# Designing a minibinder for HPA reductase

A tyrosine on HPA reductase, from Betaproteobacteria, lies where the opening loop and first helix of a 69-residue minibinder both meet the enzyme. Every structure here, like every gain, loss or neutral result, is a computational estimate rather than a measurement.

Target sequence: MSAQARPATLSDHTVVPVGFGRVSSEAFKAGMRRVAQGVAIASLARGSERAGLTISSFSSLCADPPRMLACISKTAGAFPFLQRGGNLAINVLAEGQEALALRFSSSSVKGDARFEVGRWETGESGAPVLDDALSVFDGRIKDIVDAGTHVIAVIDVLAVSGQGDKQALLYVDGRFASLATEGVG

Starting binder: SGWRPDLEFDDKEYIRMLIRTIQDLTRALQRKIRQMEETGDNSPEAQAQAQNLRDRIQALLPLLPEALQ

This is the structural model for those sequences.
């Protein structure tokens, strides 16, 4: 039995990383493949330049004050646009917006060229906002938390818009999907 | 794989996702048309649903590389 390294407690100087080497990346991804998630475009502007990427790693954080979070890869073209106090909108996609999801997912289409698909307006924050999205959460970045390969952007939501009669676009099992219309709540 | 927290695809993954999406929509359209034929449903709502699927497929087809069209 090998000696266990003493985990760092909540002492005054360190936070101990937990979980190093426990589950393989492949096993983690296999588990996540089964989780249905919404699909959104995270969009930002800086002057006349725009950046955006398709994500599924977004969530409400709290309602009072209204806050969301989104996870952004440090290698994404949009990453240099992230700054505290800067704009960021989360444009949640509806069923039927697969072309938008794919446009903003393509590594061969970069920067402002991504915005040639869809109708984009300037939101209250200055961020590009998608005209016919399921829901748009238009906000300002409150904090950026370094989480390794990604950062977590914490967003103060300034305005919300959307299309209340649409179904969400989902991503699960490596494909786009939607809710069945028969499901009686 | 197929799962990513950020949906950024390299060229191979992008084409695979694009083809898969077109195939899924095509099958959905075929099922809708078959349902309409079997039930005799030619209502404006049914026609609009079929047309919606056609429009979504048509929006994706130009994104395929020329060799695959």
């Amino acid at each position: 039995m090998s000696a266990q390294a003493r985990p760092a407690t909540l002492s005054d100087h360190t936070v101990v990383p937990v979980g190093f080497g426990r589950v393989s990346s492949e096993a983690f991804k296999a588990g996540m493949r089964r989780v249905a998630q919404g699909v959104a475009i995270a969009s930002l502007a800086r002057g006349s330049e725009r950046a955006g990427l398709t994500i599924s790693s977004f969530s409400s954080l709290c309602a009072d004050p209204p806050r969301m979070l989104a996870c952004i890869s440090k290698t994404a073209g949009a990453f240099p646009f992230l700054q505290r106090g800067g704009n960021l909108a989360i444009n949640v996609l509806a069923e039927g917006q697969e072309a938008l999801a794919l446009r903003f997912s393509s590594s061969s289409v970069k920067g402002d060229a991504r915005f040639e698909v869809g109708r984009w307006e300037t939101g209250e924050s200055g961020a590009p906002v998608l005209d016919d999205a399921l829901s748009v959460f238009d906000g300002r970045i409150k904090d950026i938390v370094d989480a390794g390969t990604h950062v977590i952007a914490v967003i103060d939501v300034l305005a919300v818009s959307g299309q209340g009669d649409k179904q969400a676009l989902l991503y699960v099992d490596g494909r786009f999907a939607s809710l069945a219309t028969e499901g009686v709540g | 794989s197929g799962w990513r927290p950020d949906l950024e695809f390299d060229d191979k993954e992008y084409i695979r996702m694009l083809i898969r999406t077109i195939q899924d929509l095509t099958r959905a359209l075929q099922r809708k048309i078959r349902q309409m034929e079997e039930t005799g449903d030619n209502s404006p709502e049914a026609q609009a649903q079929a047309q919606n699927l056609r429009d979504r497929i048509q929006a994706l087809l130009p994104l395929l590389p020329e060799a695959l069209q």

That tyrosine is the target's Tyr171, and the binder's Leu7 and Met17 rest against it. The binder's first helix also faces target Leu102 and Arg175, while its second meets the acidic Glu95 and Glu98. Each variant is built on and compared with the working design, initially this starting binder.

1. What do Asp11Tyr and Arg20Glu do in the first helix? They are expected to make little difference, and neither is kept. Binder Arg20 hydrogen-bonds to the target's Gly174 backbone and leans on Arg175, close to the positive charges of both Arg175 and Arg33. Glutamate removes that repulsion but makes only glancing contact, so the effects may cancel. Tyr11 merely grazes target Ser107, and the binder shifts position.

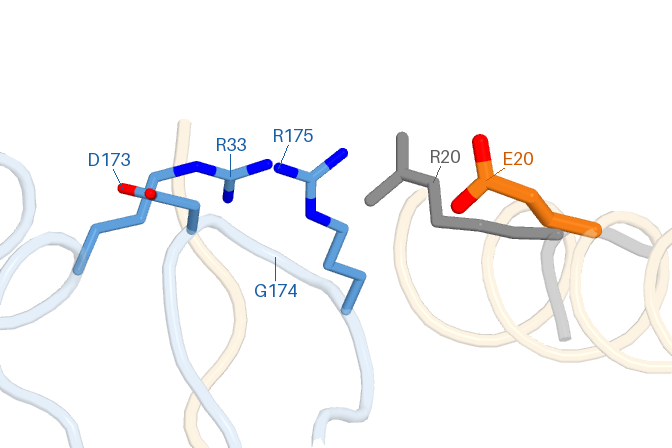
Arg20Glu, with the old side chain in gray, the new in orange, and target Arg33, Asp173, Gly174 and Arg175 in blue. Throughout, dashed lines are the polar contacts of just the one model drawn; the discussion ignores those that don't recur across predictions.

2. How do Asp11Thr and Arg20Tyr fare at the same positions? This pair is expected to hurt and is dropped. Tyr20 still lies against target Arg175 but lacks the bond to Gly174. Thr11 hardly reaches the target, and the binder's nearby Phe9 loses its backbone bonds to target Ser107. Either loss could contribute.

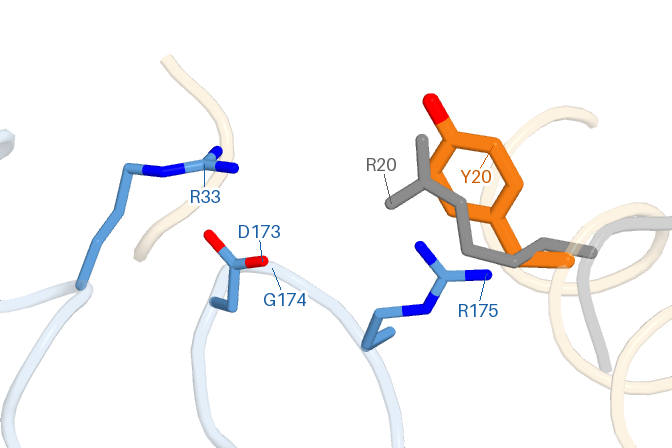
Arg20Tyr beside target Arg33, Gly174 and Arg175.

3. What follows from Trp3Tyr in the loop together with Arg20Val? The combination is expected to help, and it becomes the working design. Tyr3 gives up tryptophan's contacts with target Phe28 and Gln37, but adds packing against Tyr171 and Gly174 and a hydrogen bond to the Met32 backbone. Val20 touches target Arg175 without a repelling charge, while binder Arg16 takes over the bond to Gly174. A better-fitting ring and reduced repulsion are both plausible causes.

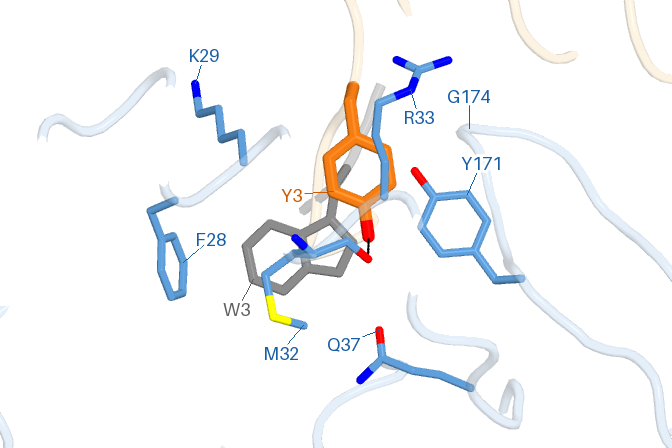
Trp3Tyr among target Phe28, Met32, Arg33, Gln37 and Tyr171.

4. What is the effect of Arg4Asn, Arg16Glu, Val20Arg and Pro62Ala? Together they are expected to help, and all are carried forward. Restored Arg20 reclaims the bond to target Gly174, while Glu16, one helical turn away, has no lasting contact. Asn4 keeps the loop's backbone bond to target Tyr171, and binder Asp6 gains a bond to target His150. Position 62, in the second helix, stays off the interface. Lower net positive charge may suit the target's arginines, though no change is isolated.

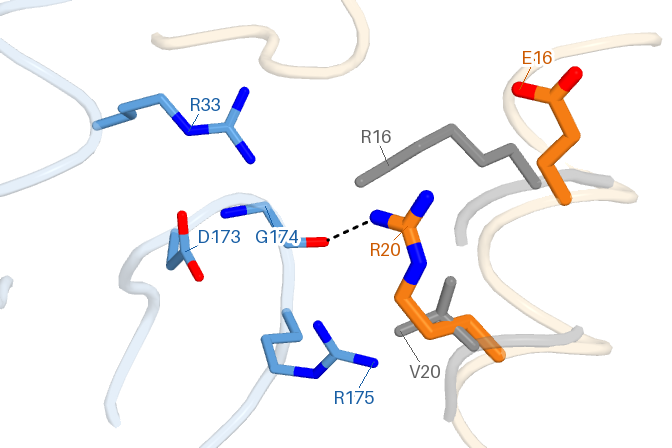
Val20Arg and Arg16Glu with target Arg33, Gly174 and Arg175.

5. How does the binder respond to Leu7Ala with Asp11Tyr? The variant is expected to hurt, so the working design stands. In the loop, Leu7 nestles among target Thr54, Ile55, Ser56 and Tyr171, of which alanine's methyl group reaches only Thr54. Tyr11 also forfeits the hydrogen bond that Asp11 now makes to target Ser108. Both losses probably matter.

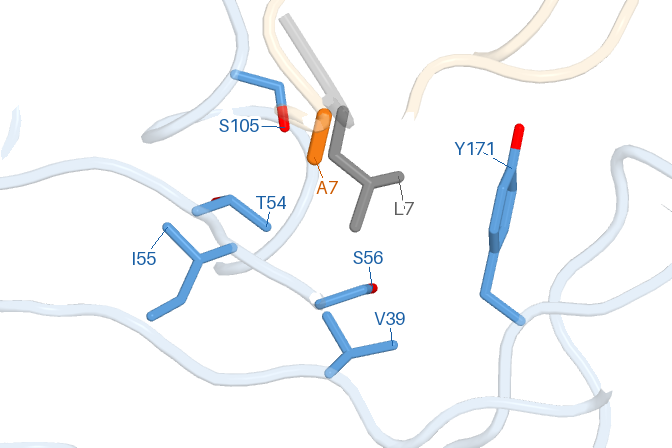
Leu7Ala amid target Thr54, Ile55, Ser56 and Tyr171.

6. What about Leu7Thr paired with Tyr14Trp? These changes are expected to hurt and are discarded. On the first helix, Trp14 keeps tyrosine's packing with target Leu102 and Ser106 and adds hydrogen bonds. However, the binder shifts, and the small, polar Thr7 loses leucine's contacts, only brushing target Ser73. Dislodging the loop seems to outweigh the helix's gains.

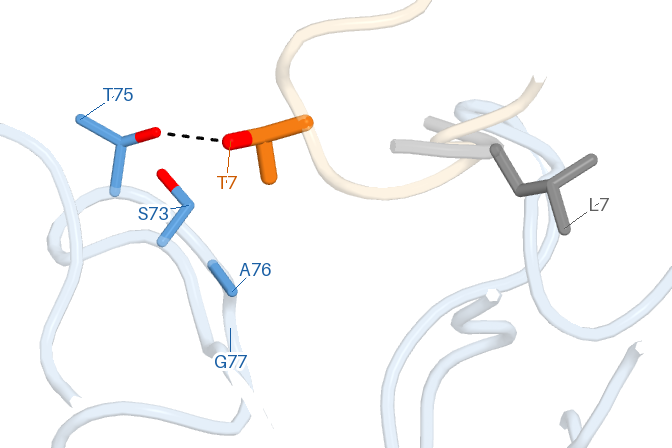
Leu7Thr near target Ser73 and Thr75, with the old binder overlaid on the new pose.

7. What comes of Pro5Glu and Pro65Ala? They are expected to help, and both enter the working design. The contacts do not explain why. Pro5 rests on target Lys29 and bonds through its backbone to Ser56, whereas Glu5 only skims both. Position 65, in the second helix, has no stable target contact before or after.

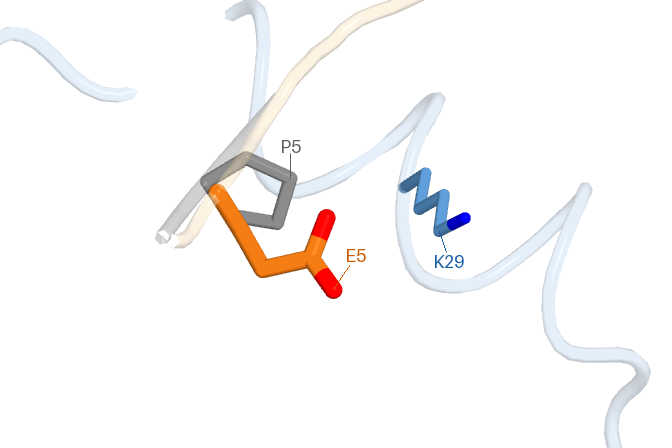
Pro5Glu beside target Lys29.

8. Where do Asp6Thr, Tyr14Ser, Met17Ser and Arg20Ala lead? This set is expected to hurt greatly and is rejected. Thr6 preserves the bond to target His150 and adds packing with Leu53 and Ser73. The shortened helix side chains, however, surrender their packing against target Leu102, Ser106, Arg175 and Phe176, along with the bond to Gly174. Stripping this helical face probably leaves it unable to cover the target's nonpolar surface.

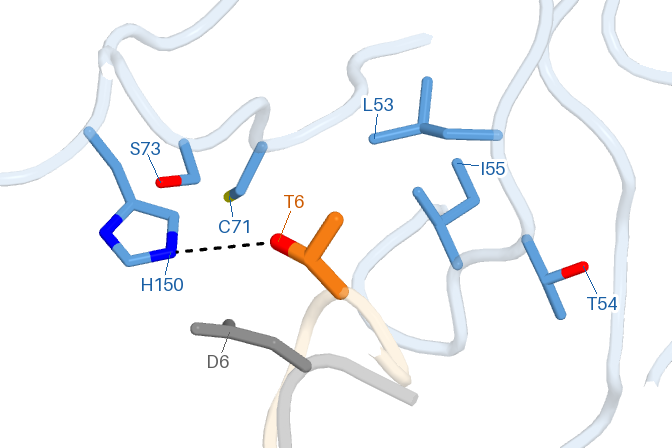
Asp6Thr with target Leu53, Ser73 and His150.

9. What happens with Asp11Glu and Arg56Lys, which both preserve charge? They are expected to hurt, and neither stays. The longer Glu11 loses the bond to target Ser108. On the second helix, Lys56 still touches target Gly96 but forms a salt bridge with Glu95 instead of Glu98. Reach and geometry appear to matter beyond charge alone.

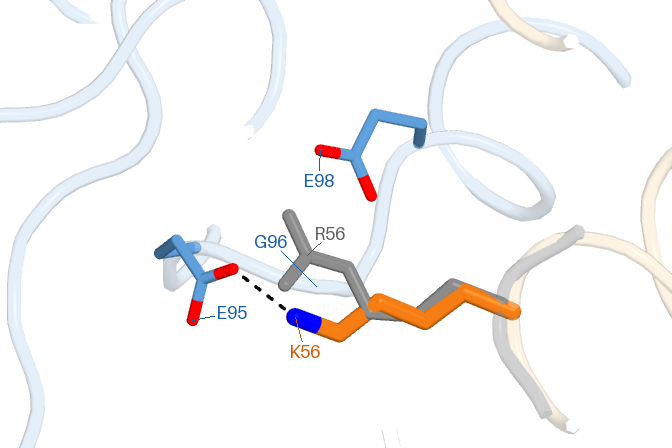
Arg56Lys facing target Glu95, Gly96 and Glu98.

10. How do Glu5Phe and Leu7Phe affect the design? The expected effect is neutral, leaving the working design unchanged. Phe5 gains packing against target Phe28 and Met32. Phe7 reaches target Val39 and Phe176, but lacks leucine's contact with Ser56 and its backbone bond to Ser105. Extra nonpolar contact need not strengthen predicted binding.

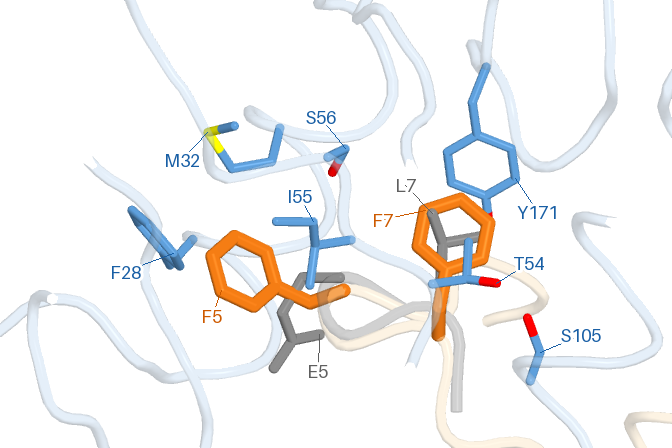
Leu7Phe and Glu5Phe with target Phe28, Met32, Thr54 and Tyr171.

11. What if Leu7Phe comes with Glu16Gln instead? This is expected neither to help nor to hurt, and is not adopted. Like leucine, Phe7 lies against target Thr54, Ile55 and Tyr171, while binder position 16 still makes no lasting contact. The site apparently accepts either large hydrophobic side chain.

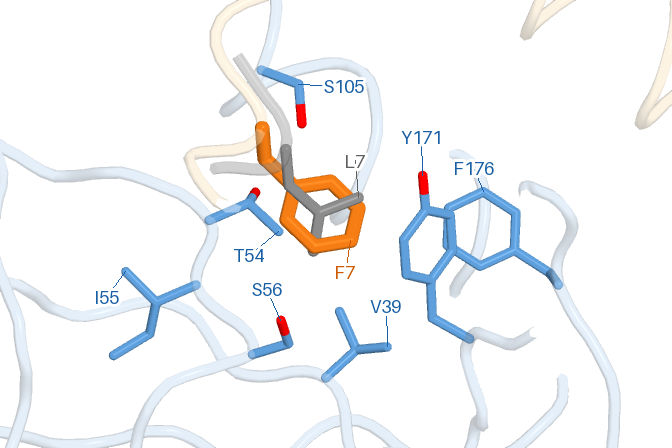
Leu7Phe among target Thr54, Ile55, Tyr171 and Phe176.

12. What results from Tyr3Glu, Asn4Lys, Phe9Tyr and Arg56Glu? The variant is expected to hurt and is set aside. The binder moves, and its positions 3 and 4 let go of the target, including Tyr171. Tyr9 gains a bond to that tyrosine but loses phenylalanine's packing with target Leu102 and backbone bonds to Ser105 and Ser107. Glu56 finds hydrogen bonds to the target backbone, yet replaces the salt bridge to Glu98 with likely repulsion. No single change can be blamed.

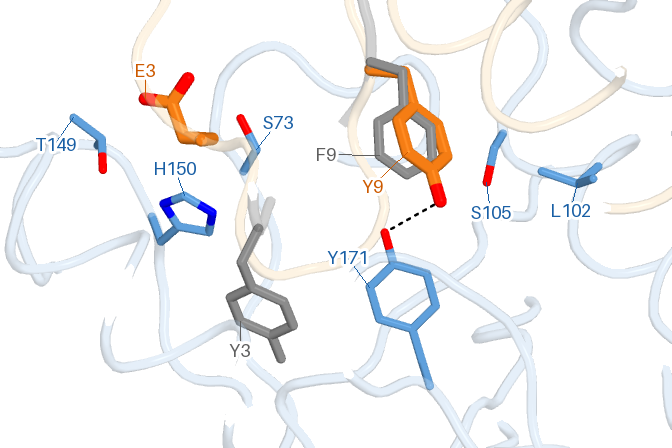
Tyr3Glu and Phe9Tyr with target Leu102, Ser105 and Tyr171, the old binder superimposed on the new pose.

13. How do Tyr3Phe, Glu5Arg, Glu8Asp and Arg20His play out? They are expected to hurt, so none is retained. Phe3 keeps much of the ring packing but, lacking a hydroxyl, loses the bond Tyr3 now makes to target Gln37. His20 touches target Arg175 without bonding to Gly174. These losses may outweigh Arg5's new backbone bond to target Ser56, while binder position 8 remains peripheral.

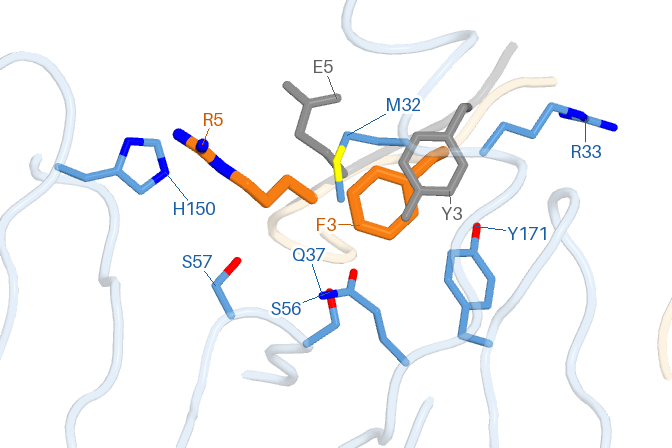
Tyr3Phe and Glu5Arg near target Met32, Gln37, Ser56 and Tyr171.

14. What do Gly2Asp and Glu66Asp do near the binder's ends? Little change is expected, and the working design remains. Asp2 loses glycine's faint contact with target Arg33, and the shorter Asp66 loses the salt bridge to target Arg103. That bridge therefore seems dispensable.

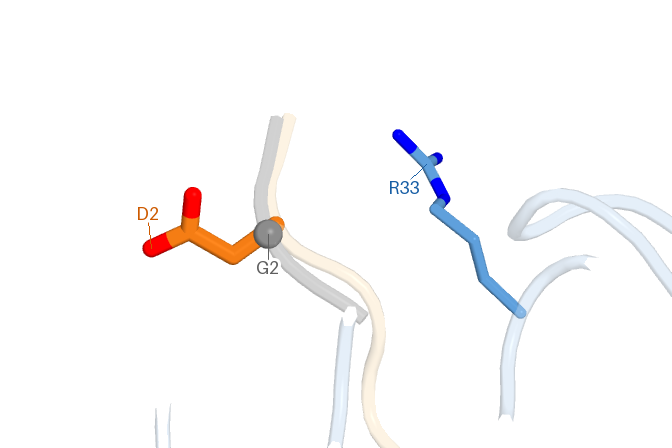
Gly2Asp with target Arg33.

15. How does Glu8Gln with Tyr14Phe compare? It is expected to perform about the same and is not kept. Where Glu8 hardly engages, Gln8 hydrogen-bonds to target Arg114 and the backbones of Thr54 and Phe104, though binder Asp11 loses its bond to target Ser108. Phe14 preserves the packing with target Leu102 and Ser106, suggesting that the ring matters more here than the hydroxyl.

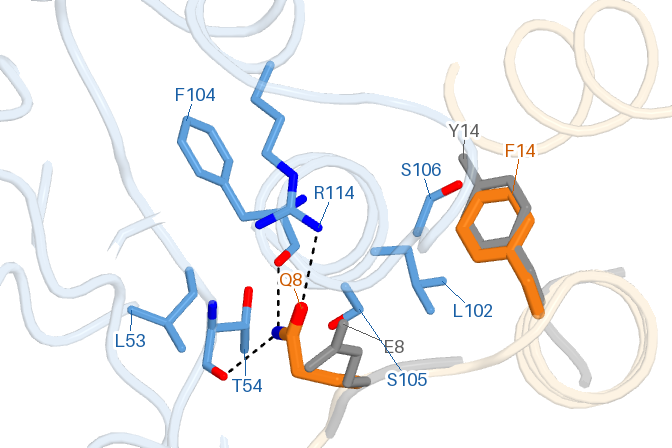
Glu8Gln and Tyr14Phe with target Thr54, Leu102, Phe104, Ser106 and Arg114.

The best design overall is variant 7, carrying Trp3Tyr, Arg4Asn, Pro5Glu, Arg16Glu, Pro62Ala and Pro65Ala. Relative to the start, these changes together are expected to help greatly.

Final binder: SGYNEDLEFDDKEYIEMLIRTIQDLTRALQRKIRQMEETGDNSPEAQAQAQNLRDRIQALLALLAEALQ

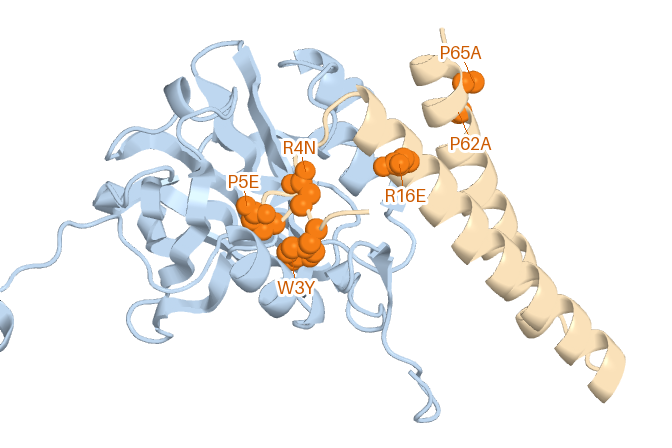
The final complex, with the target pale blue, the binder pale orange, and side chains that differ from the start as orange spheres.

Because the changes come in groups, the preferences at single positions are inferences. In the binder's loop, the predictions favor tyrosine at position 3, packing against target Tyr171 and bonding to Gln37, and a large hydrophobic residue, leucine or phenylalanine, at 7. They also favor keeping Phe9 with its backbone paired to target Ser105 and Ser107.

Along the binder's helices, they favor the short Asp11 beside target Ser108, tyrosine or phenylalanine at 14 and methionine at 17 over target Leu102, and an arginine that reaches the target's Gly174 backbone, as Arg20 does. Arg56 suits the target's acidic Glu98. The predictions argue against small or polar replacements that uncover the surface beneath positions 7, 14 and 17, against acidic residues at 3 and 56, and against gaining new contacts at the cost of the loop's hold on the target.